Nanobody variants against a fungal Pop8-like protein

The target, a Ribonucleases P/MRP subunit Pop8-like domain-containing protein from Agaricaceae: MYHYLRLRMFPPNKEALAVRKSISNALLQASGLSAERIFIDMLAIAGSGEECVLRVRSEDAPMVSTALISWEDGGKFSLVKESPFLPSLLAEPFLSGN

The starting binder, a nanobody: QVQLQESGGGLVQAGGSLRLSCAASGTTSSILYRGWYRQAPGKERELVAGIDVTGVTRYADSVKSRFTISRDNAKNTVYLQMNSLKPEDTAVYYCAAITFGDTPRTYWGQGTQVTVSS

The two are predicted to dock like this:
């Protein structure tokens, strides 16, 4: 079971390795040794660098979202939307409004 | 940007099968999600099946086990195999693609009619 997180990044960051490092550091700060068990797939970074889309396991979603929104060292994440259904993050209500 | 072309619709007897195809062209590298939606007269467009960029699929309960979404990345094409068709499956079927560039955008095909006779 998967869960998807759409995150805003401030300042914008187009570099995937840097974004991955920030995510890893946020998880380490929030969870310590437990962070190594958490799998995160980064599906996309917006061309502007303002947003990214992550996929995580459903059981990890609350911890991951909390860790990321609490992180402020070198940049900030904020949660735009989360859903177990990827189109709900990305589409206007009429696609997901069923 | 992205153009979508459906094919494979038609008239079929109940219990029959059809395979729909949706070819994508244009700037397809930013597509995160491909889906099939349907709309019967007087009803809202509803999800039938979807597949994300990693291959994870999802189905409406009404078509689960009867329909299968698949893709051919080399052809930028998604397919909907529809088996055990019922009259209530009659609708215009649309393919959709959702891109994530700077903002999400949804692209739709023109639709293909599927009619299932009893």
């Amino acid at each position: 079971m998967y869960h998807y997180l759409r995150l805003r990044m401030f300042p914008p960051n187009k570099e995937a390795l840097a974004v991955r490092k920030s995510i890893s550091n946020a998880l380490l700060q929030a969870s310590g040794l437990s962070a190594e068990r958490i799998f995160i797939d980064m599906l996309a970074i917006a061309g502007s660098g303002e947003e990214c889309v992550l996929r995580v396991r459903s059981e990890d979603a609350p911890m991951v979202s909390t860790a990321l929104i609490s992180w402020e060292d070198g940049g900030k994440f904020s949660l735009v939307k989360e859903s177990p259904f990827l189109p709900s993050l990305l589409a206007e209500p009429f696609l997901s409004g069923n | 940007q992205v153009q979508l072309q459906e094919s494979g619709g038609g008239l079929v007897q109940a219990g029959g099968s059809l395979r729909l195809s949706c070819a994508a062209s244009g700037t397809t590298s930013s597509i995160l999600y491909r889906g099939w939606y349907r709309q019967a007269p007087g009803k809202e467009r509803e999800l039938v099946a979807g597949i994300d960029v990693t291959g994870v699929t999802r189905y409406a309960d009404s078509v689960k086990s009867r329909f299968t979404i698949s893709r051919d990345n080399a052809k930028n094409t998604v397919y909907l195999q529809m088996n055990s068709l019922k009259p209530e499956d009659t609708a215009v079927y649309y393919c959709a693609a959702i891109t994530f560039g700077d903002t999400p955008r949804t692209y739709w095909g023109q639709g293909t009619q599927v009619t299932v006779s009893s």

The site spans target strands carrying Tyr4, Arg6, Ala44 and Val53, a loop at Ala46 to Ser48, and a largely hydrophobic stretch from Phe85 to Leu95. Numbering is sequential along each chain, with no antibody scheme. All structures and effects on binding are computed, not measured. Each variant is built on and compared with the current lead, initially the starting binder.

Consider F100N/D102Y, which is predicted to weaken binding greatly. In the lead's CDR3, Phe100 lies against target Ala44, Ala46, Glu51, Val53 and Leu90, while Asp102 hydrogen-bonds to the backbone of target Gly47 and Ser48. The variant cannot be placed reliably, and losing either interaction could be responsible.

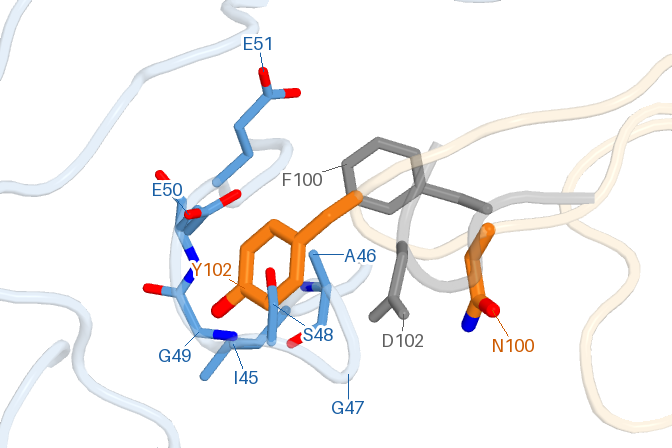
F100N/D102Y laid onto the lead's pose near target Ile45 to Glu51, with old side chains gray, new ones orange and target residues blue. Only one of the repeated predictions is pictured each time, with dashes for its possible hydrogen bonds; the text goes by what most predictions agree on, which may be fewer bonds.

The D52Y/R58K variant is expected to engage the target far less strongly than the current lead. In CDR2, Asp52 hydrogen-bonds to target Tyr4 and Arg58 rests on target Phe85. No dependable pose emerges afterwards. A ring at 52 may crowd the site, though the changes are not separated.

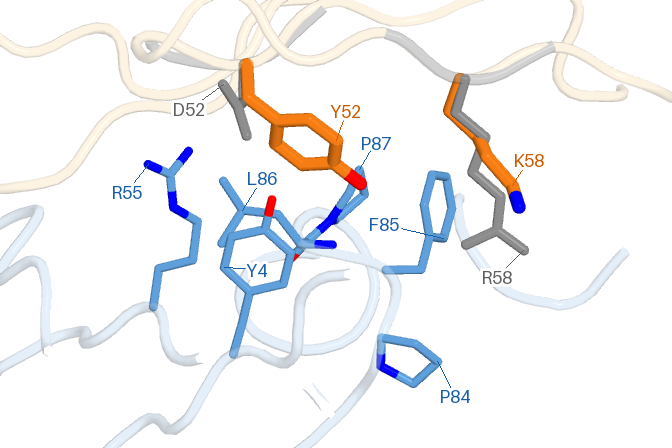
D52Y/R58K laid onto the lead's pose near target Tyr4 and Phe85.

After F100Y/P104Y, modelled binding moves downward. Binder Pro104 originally touches target Arg6 and Leu90, and the new arrangement is uncertain. The cost could come from a hydroxyl in the mostly nonpolar patch under binder position 100, or from bulk at 104.

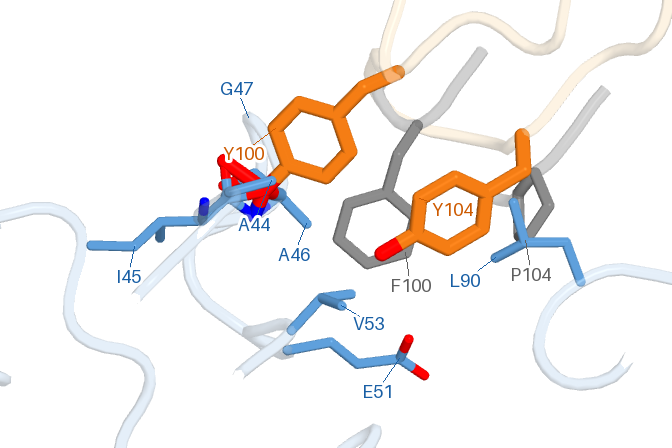
F100Y/P104Y with target Ala44, Val53 and Leu90.

Next is Y33N, which is predicted to hurt binding badly. Tyr33 in CDR1 sits against target Pro87, and the variant has no trustworthy pose. Aromatic faces pair well with proline rings, a contact that small, polar asparagine probably cannot replace.

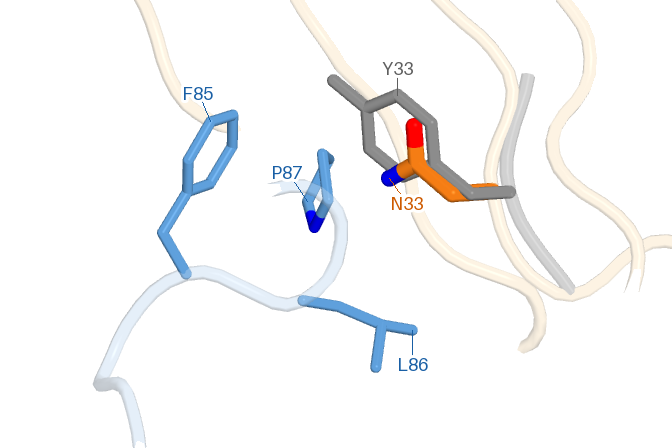
Y33N with target Phe85, Leu86 and Pro87.

For F100V, predicted affinity falls sharply, and the binder's placement becomes unreliable. Valine is hydrophobic too, so the patch around target Ala44 and Val53 seems to need the reach or flat face of phenylalanine.

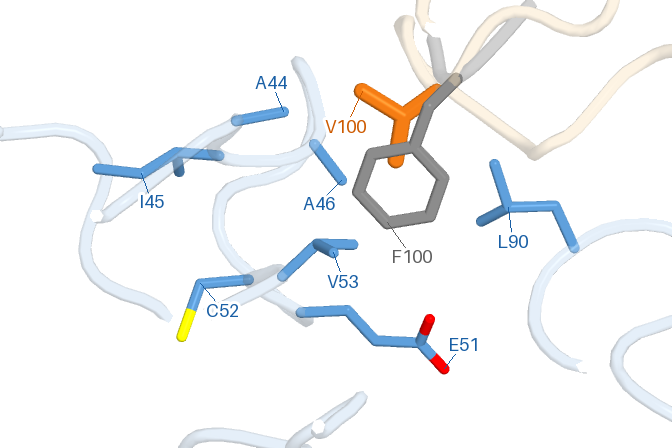
F100V with target Ala44, Ala46 and Val53.

Against the current lead, I98V keeps computed affinity about level and is not adopted. Ile98 in CDR3 touches target Pro87, Leu90 and Leu95, whereas valine retains only Leu90. Binder Gly101 loses its backbone bond to target Gly47, and binder Pro104 leaves target Arg6. A new hydrogen bond from binder Asp102 to target Ser48 may partly compensate.

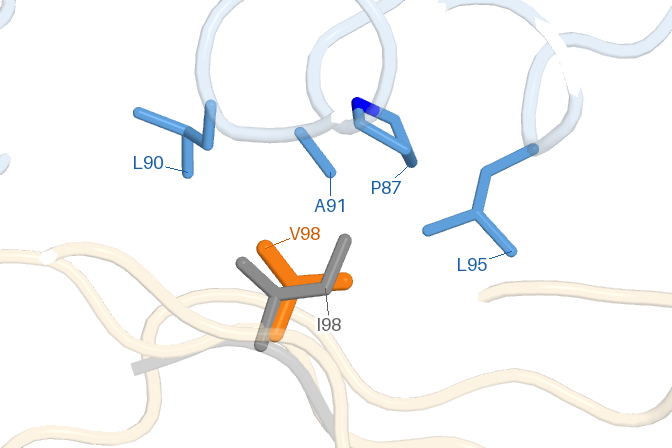
I98V with target Pro87, Leu90 and Leu95.

Consider Y33H, which leaves predicted binding much the same and is not kept. Histidine still meets target Pro87. Beside the asparagine result, this suggests that a flat ring matters more than tyrosine's hydroxyl.

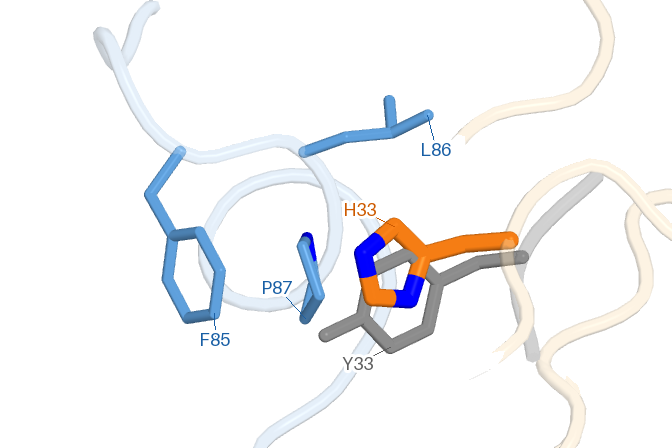
Y33H with target Phe85, Leu86 and Pro87.

The D52Q/P104G variant is modelled to engage the target much less strongly. It removes the charge facing target Tyr4 and the proline against target Arg6 and Leu90. Glycine may also loosen CDR3, but without a credible pose the cause stays open.

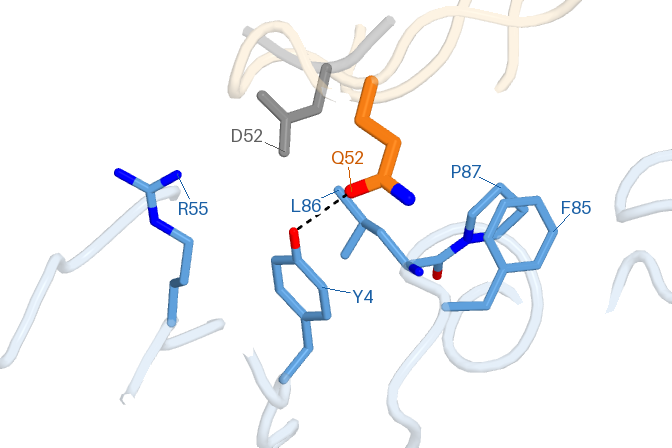
The D52Q change with target Tyr4, Arg55 and Leu86.

After D52F/R58M, computed binding moves steeply downward, leaving no settled pose. Phenylalanine cannot hydrogen-bond to target Tyr4, and methionine removes the flat, charged group beside target Phe85. Either loss might matter.

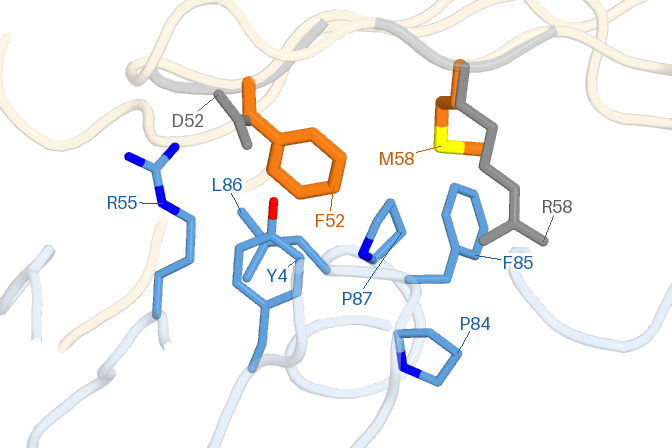
D52F/R58M laid onto the lead's pose near target Tyr4 and Phe85.

Next is D52R/G101L, which is expected to hurt binding severely. In the lead, binder Asp52 bonds to target Tyr4 and binder Gly101 pairs backbones with target Gly47. The variant's contacts are uncertain. Arginine may be too long or be repelled by target Arg55, but this pair does not isolate it.

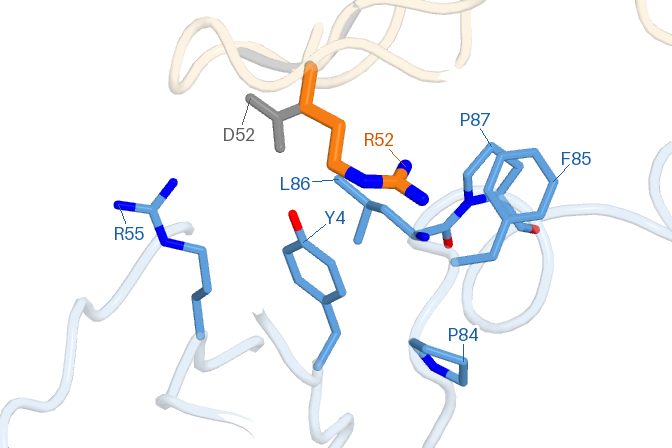
The D52R change laid onto the lead's pose near target Tyr4 and Arg55.

For D52E/P104L, predicted affinity rises, and this variant becomes the current lead. Binder Glu52 keeps the hydrogen bond to target Tyr4 and now lies against both it and target Leu86, plausibly because the same acid group sits on a longer arm. Binder Leu104 adds target Leu89 to the Arg6 and Leu90 contacts. Elsewhere, binder Tyr37 and Thr103 gain hydrogen bonds to the target's Leu95 backbone and Arg6 respectively, while binder Leu32 and Phe100 leave target Leu90. Neither change can be credited alone.

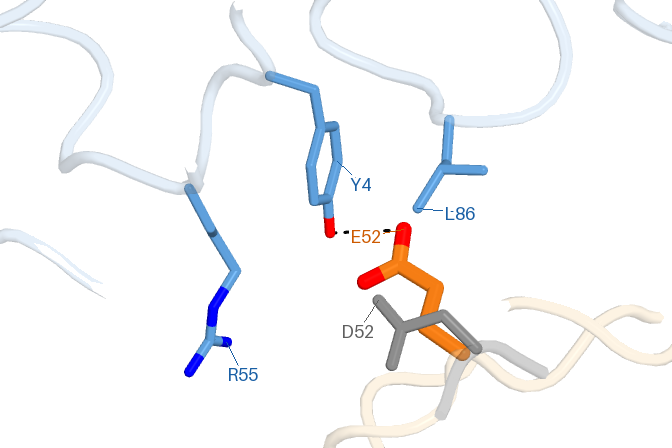
The D52E change with target Tyr4, Arg55 and Leu86.

With this lead as the baseline, D102E keeps modelled affinity about level and is not retained. Glutamate preserves the bond to the target's Ser48 backbone and adds contact with Gly47 and Ser48. Either acid appears to suit this target loop.

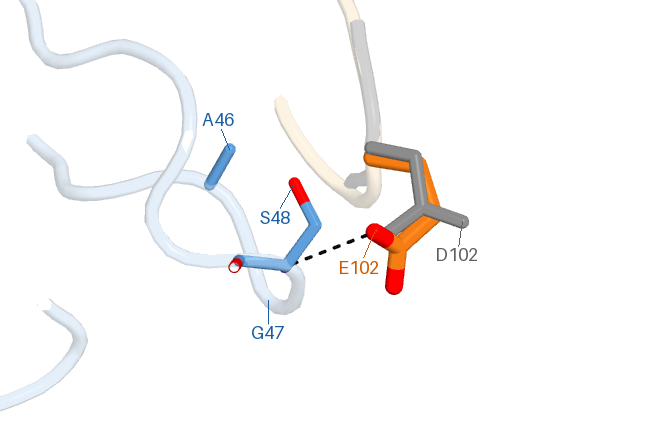
D102E with target Ala46, Gly47 and Ser48.

Consider L104E, which is predicted to leave binding about the same, so leucine stays. Its contacts with target Arg6, Leu89 and Leu90 give way to a salt bridge with Arg6 and a hydrogen bond to the Ala91 backbone. Lost packing and the nearby negative charge of target Glu51 may cancel those gains.

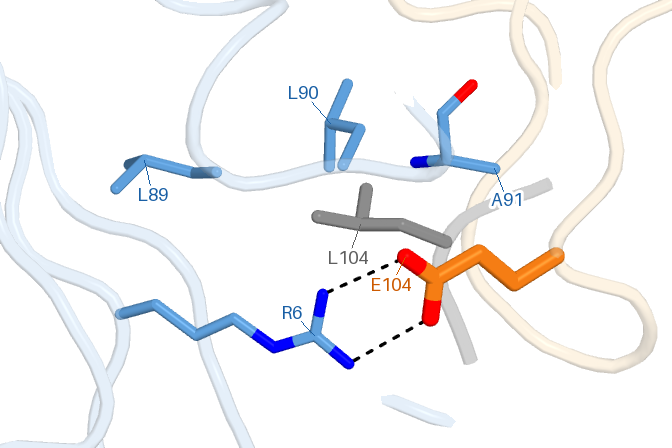
L104E with target Arg6, Leu89, Leu90 and Ala91.

The L32W variant is expected to engage the target far less strongly. Leu32 in CDR1 touches target Leu86 in the current lead, and tryptophan yields no reliable placement. The space probably cannot hold so large a ring.

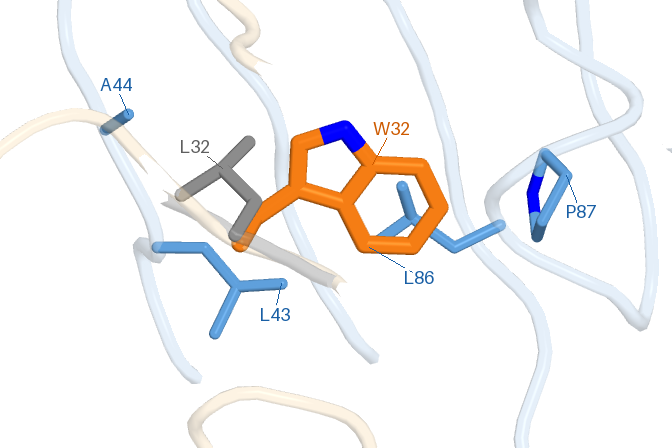
L32W laid onto the lead's pose near target Ala44 and Leu86.

After Y33I/R105G, predicted binding moves downward. Binder Tyr33 contacts target Phe85 and Pro87, whereas isoleucine meets Pro87, Leu90 and Phe94 in a shifted pose. Binder Arg105 only grazes target Leu90, and glycine makes no lasting contact. CDR1 gains contacts with target Ile45, Ala46 and Val53, but binder Tyr37 loses target Leu95. The missing ring or a more flexible CDR3 could explain the shift.

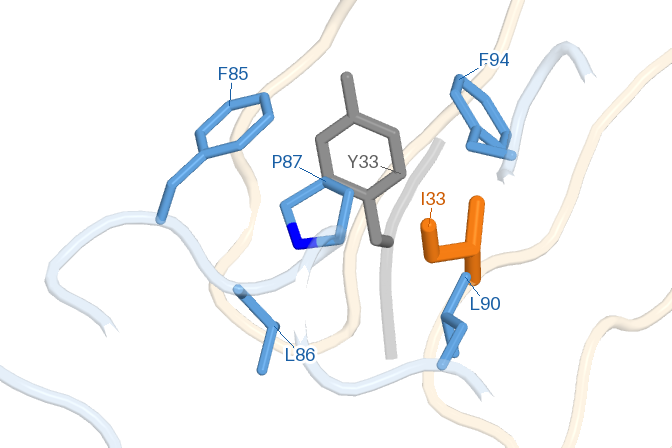
The Y33I change with target Phe85, Pro87, Leu90 and Phe94.

Next is Y33W, which is predicted to help binding and joins the current lead. Tryptophan touches target Phe85 and Pro87, just as tyrosine does. The partners alone do not explain the gain, though a broader ring may cover them more fully.

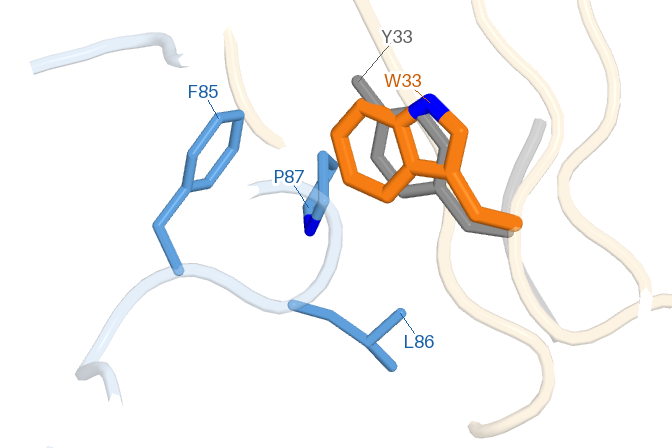
Y33W with target Phe85, Leu86 and Pro87.

For L32Y/F100R, computed affinity falls a long way. In the lead, binder Leu32 contacts target Ala44 and Leu86, and binder Phe100 covers the patch around target Ala44 and Val53. The variant has no convincing pose, perhaps from crowding at 32, a partly buried charge at 100, or both.

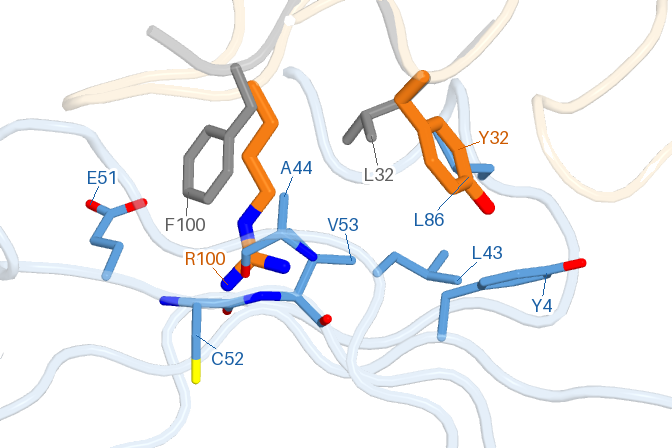
L32Y/F100R laid onto the lead's pose near target Ala44, Val53 and Leu86.

Against the current lead, G101L/L104P raises predicted affinity and is adopted. Binder Leu101 keeps the backbone bond to target Gly47, and the restored Pro104 touches target Arg6 and Leu90 but not Leu89. Binder Asp102 gains a bond to the Gly47 backbone, binder Glu52 regains target Leu86, and binder Leu32 trades Leu86 for Leu90. Both changes could stiffen CDR3, but their effects are not separated. Leucine's acceptance here points to Arg52 as the likelier problem in D52R/G101L.

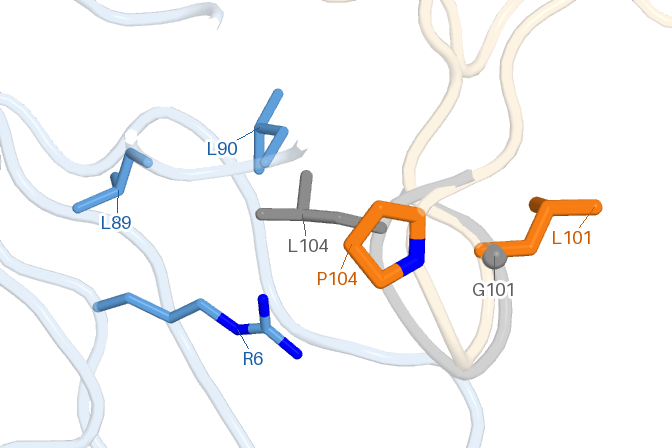
G101L/L104P with target Arg6, Leu89 and Leu90.

The best design carries Y33W/D52E/G101L and is predicted to bind far better than the start, with a confidently modelled interface: QVQLQESGGGLVQAGGSLRLSCAASGTTSSILWRGWYRQAPGKERELVAGIEVTGVTRYADSVKSRFTISRDNAKNTVYLQMNSLKPEDTAVYYCAAITFLDTPRTYWGQGTQVTVSS

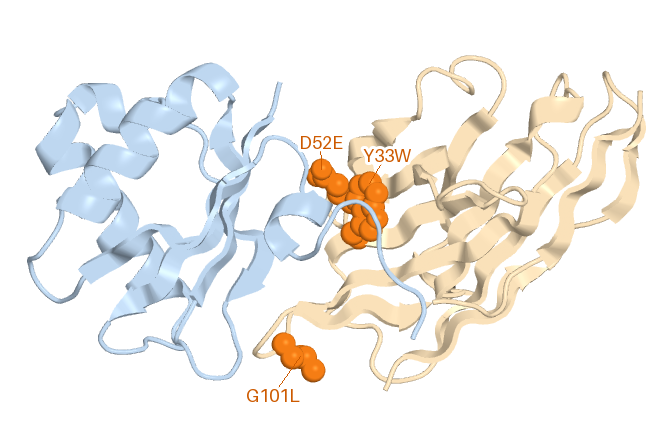
The final complex, with the target pale blue, the binder pale orange and side chains that differ from the start as orange spheres.

The predictions favor a binder with an aromatic ring at 33, ideally tryptophan, over target Phe85 and Pro87, and phenylalanine at 100 on the patch around target Ala44 and Val53. They favor an acid at 52 to bond with target Tyr4, with glutamate in the best design, although this position only ever changes alongside another. Leucine suits 32. The target's Gly47 and Ser48 are served by the binder's backbone at 101 and either acid at 102. There is latitude at 98 for isoleucine or valine, and at 104 for proline, leucine or glutamate. The predictions argue against tryptophan at 32, asparagine at 33 and valine at 100. On the weaker evidence of paired changes, they also discourage tyrosine at 32, isoleucine at 33, non-acidic residues at 52 and polar or charged replacements for Phe100.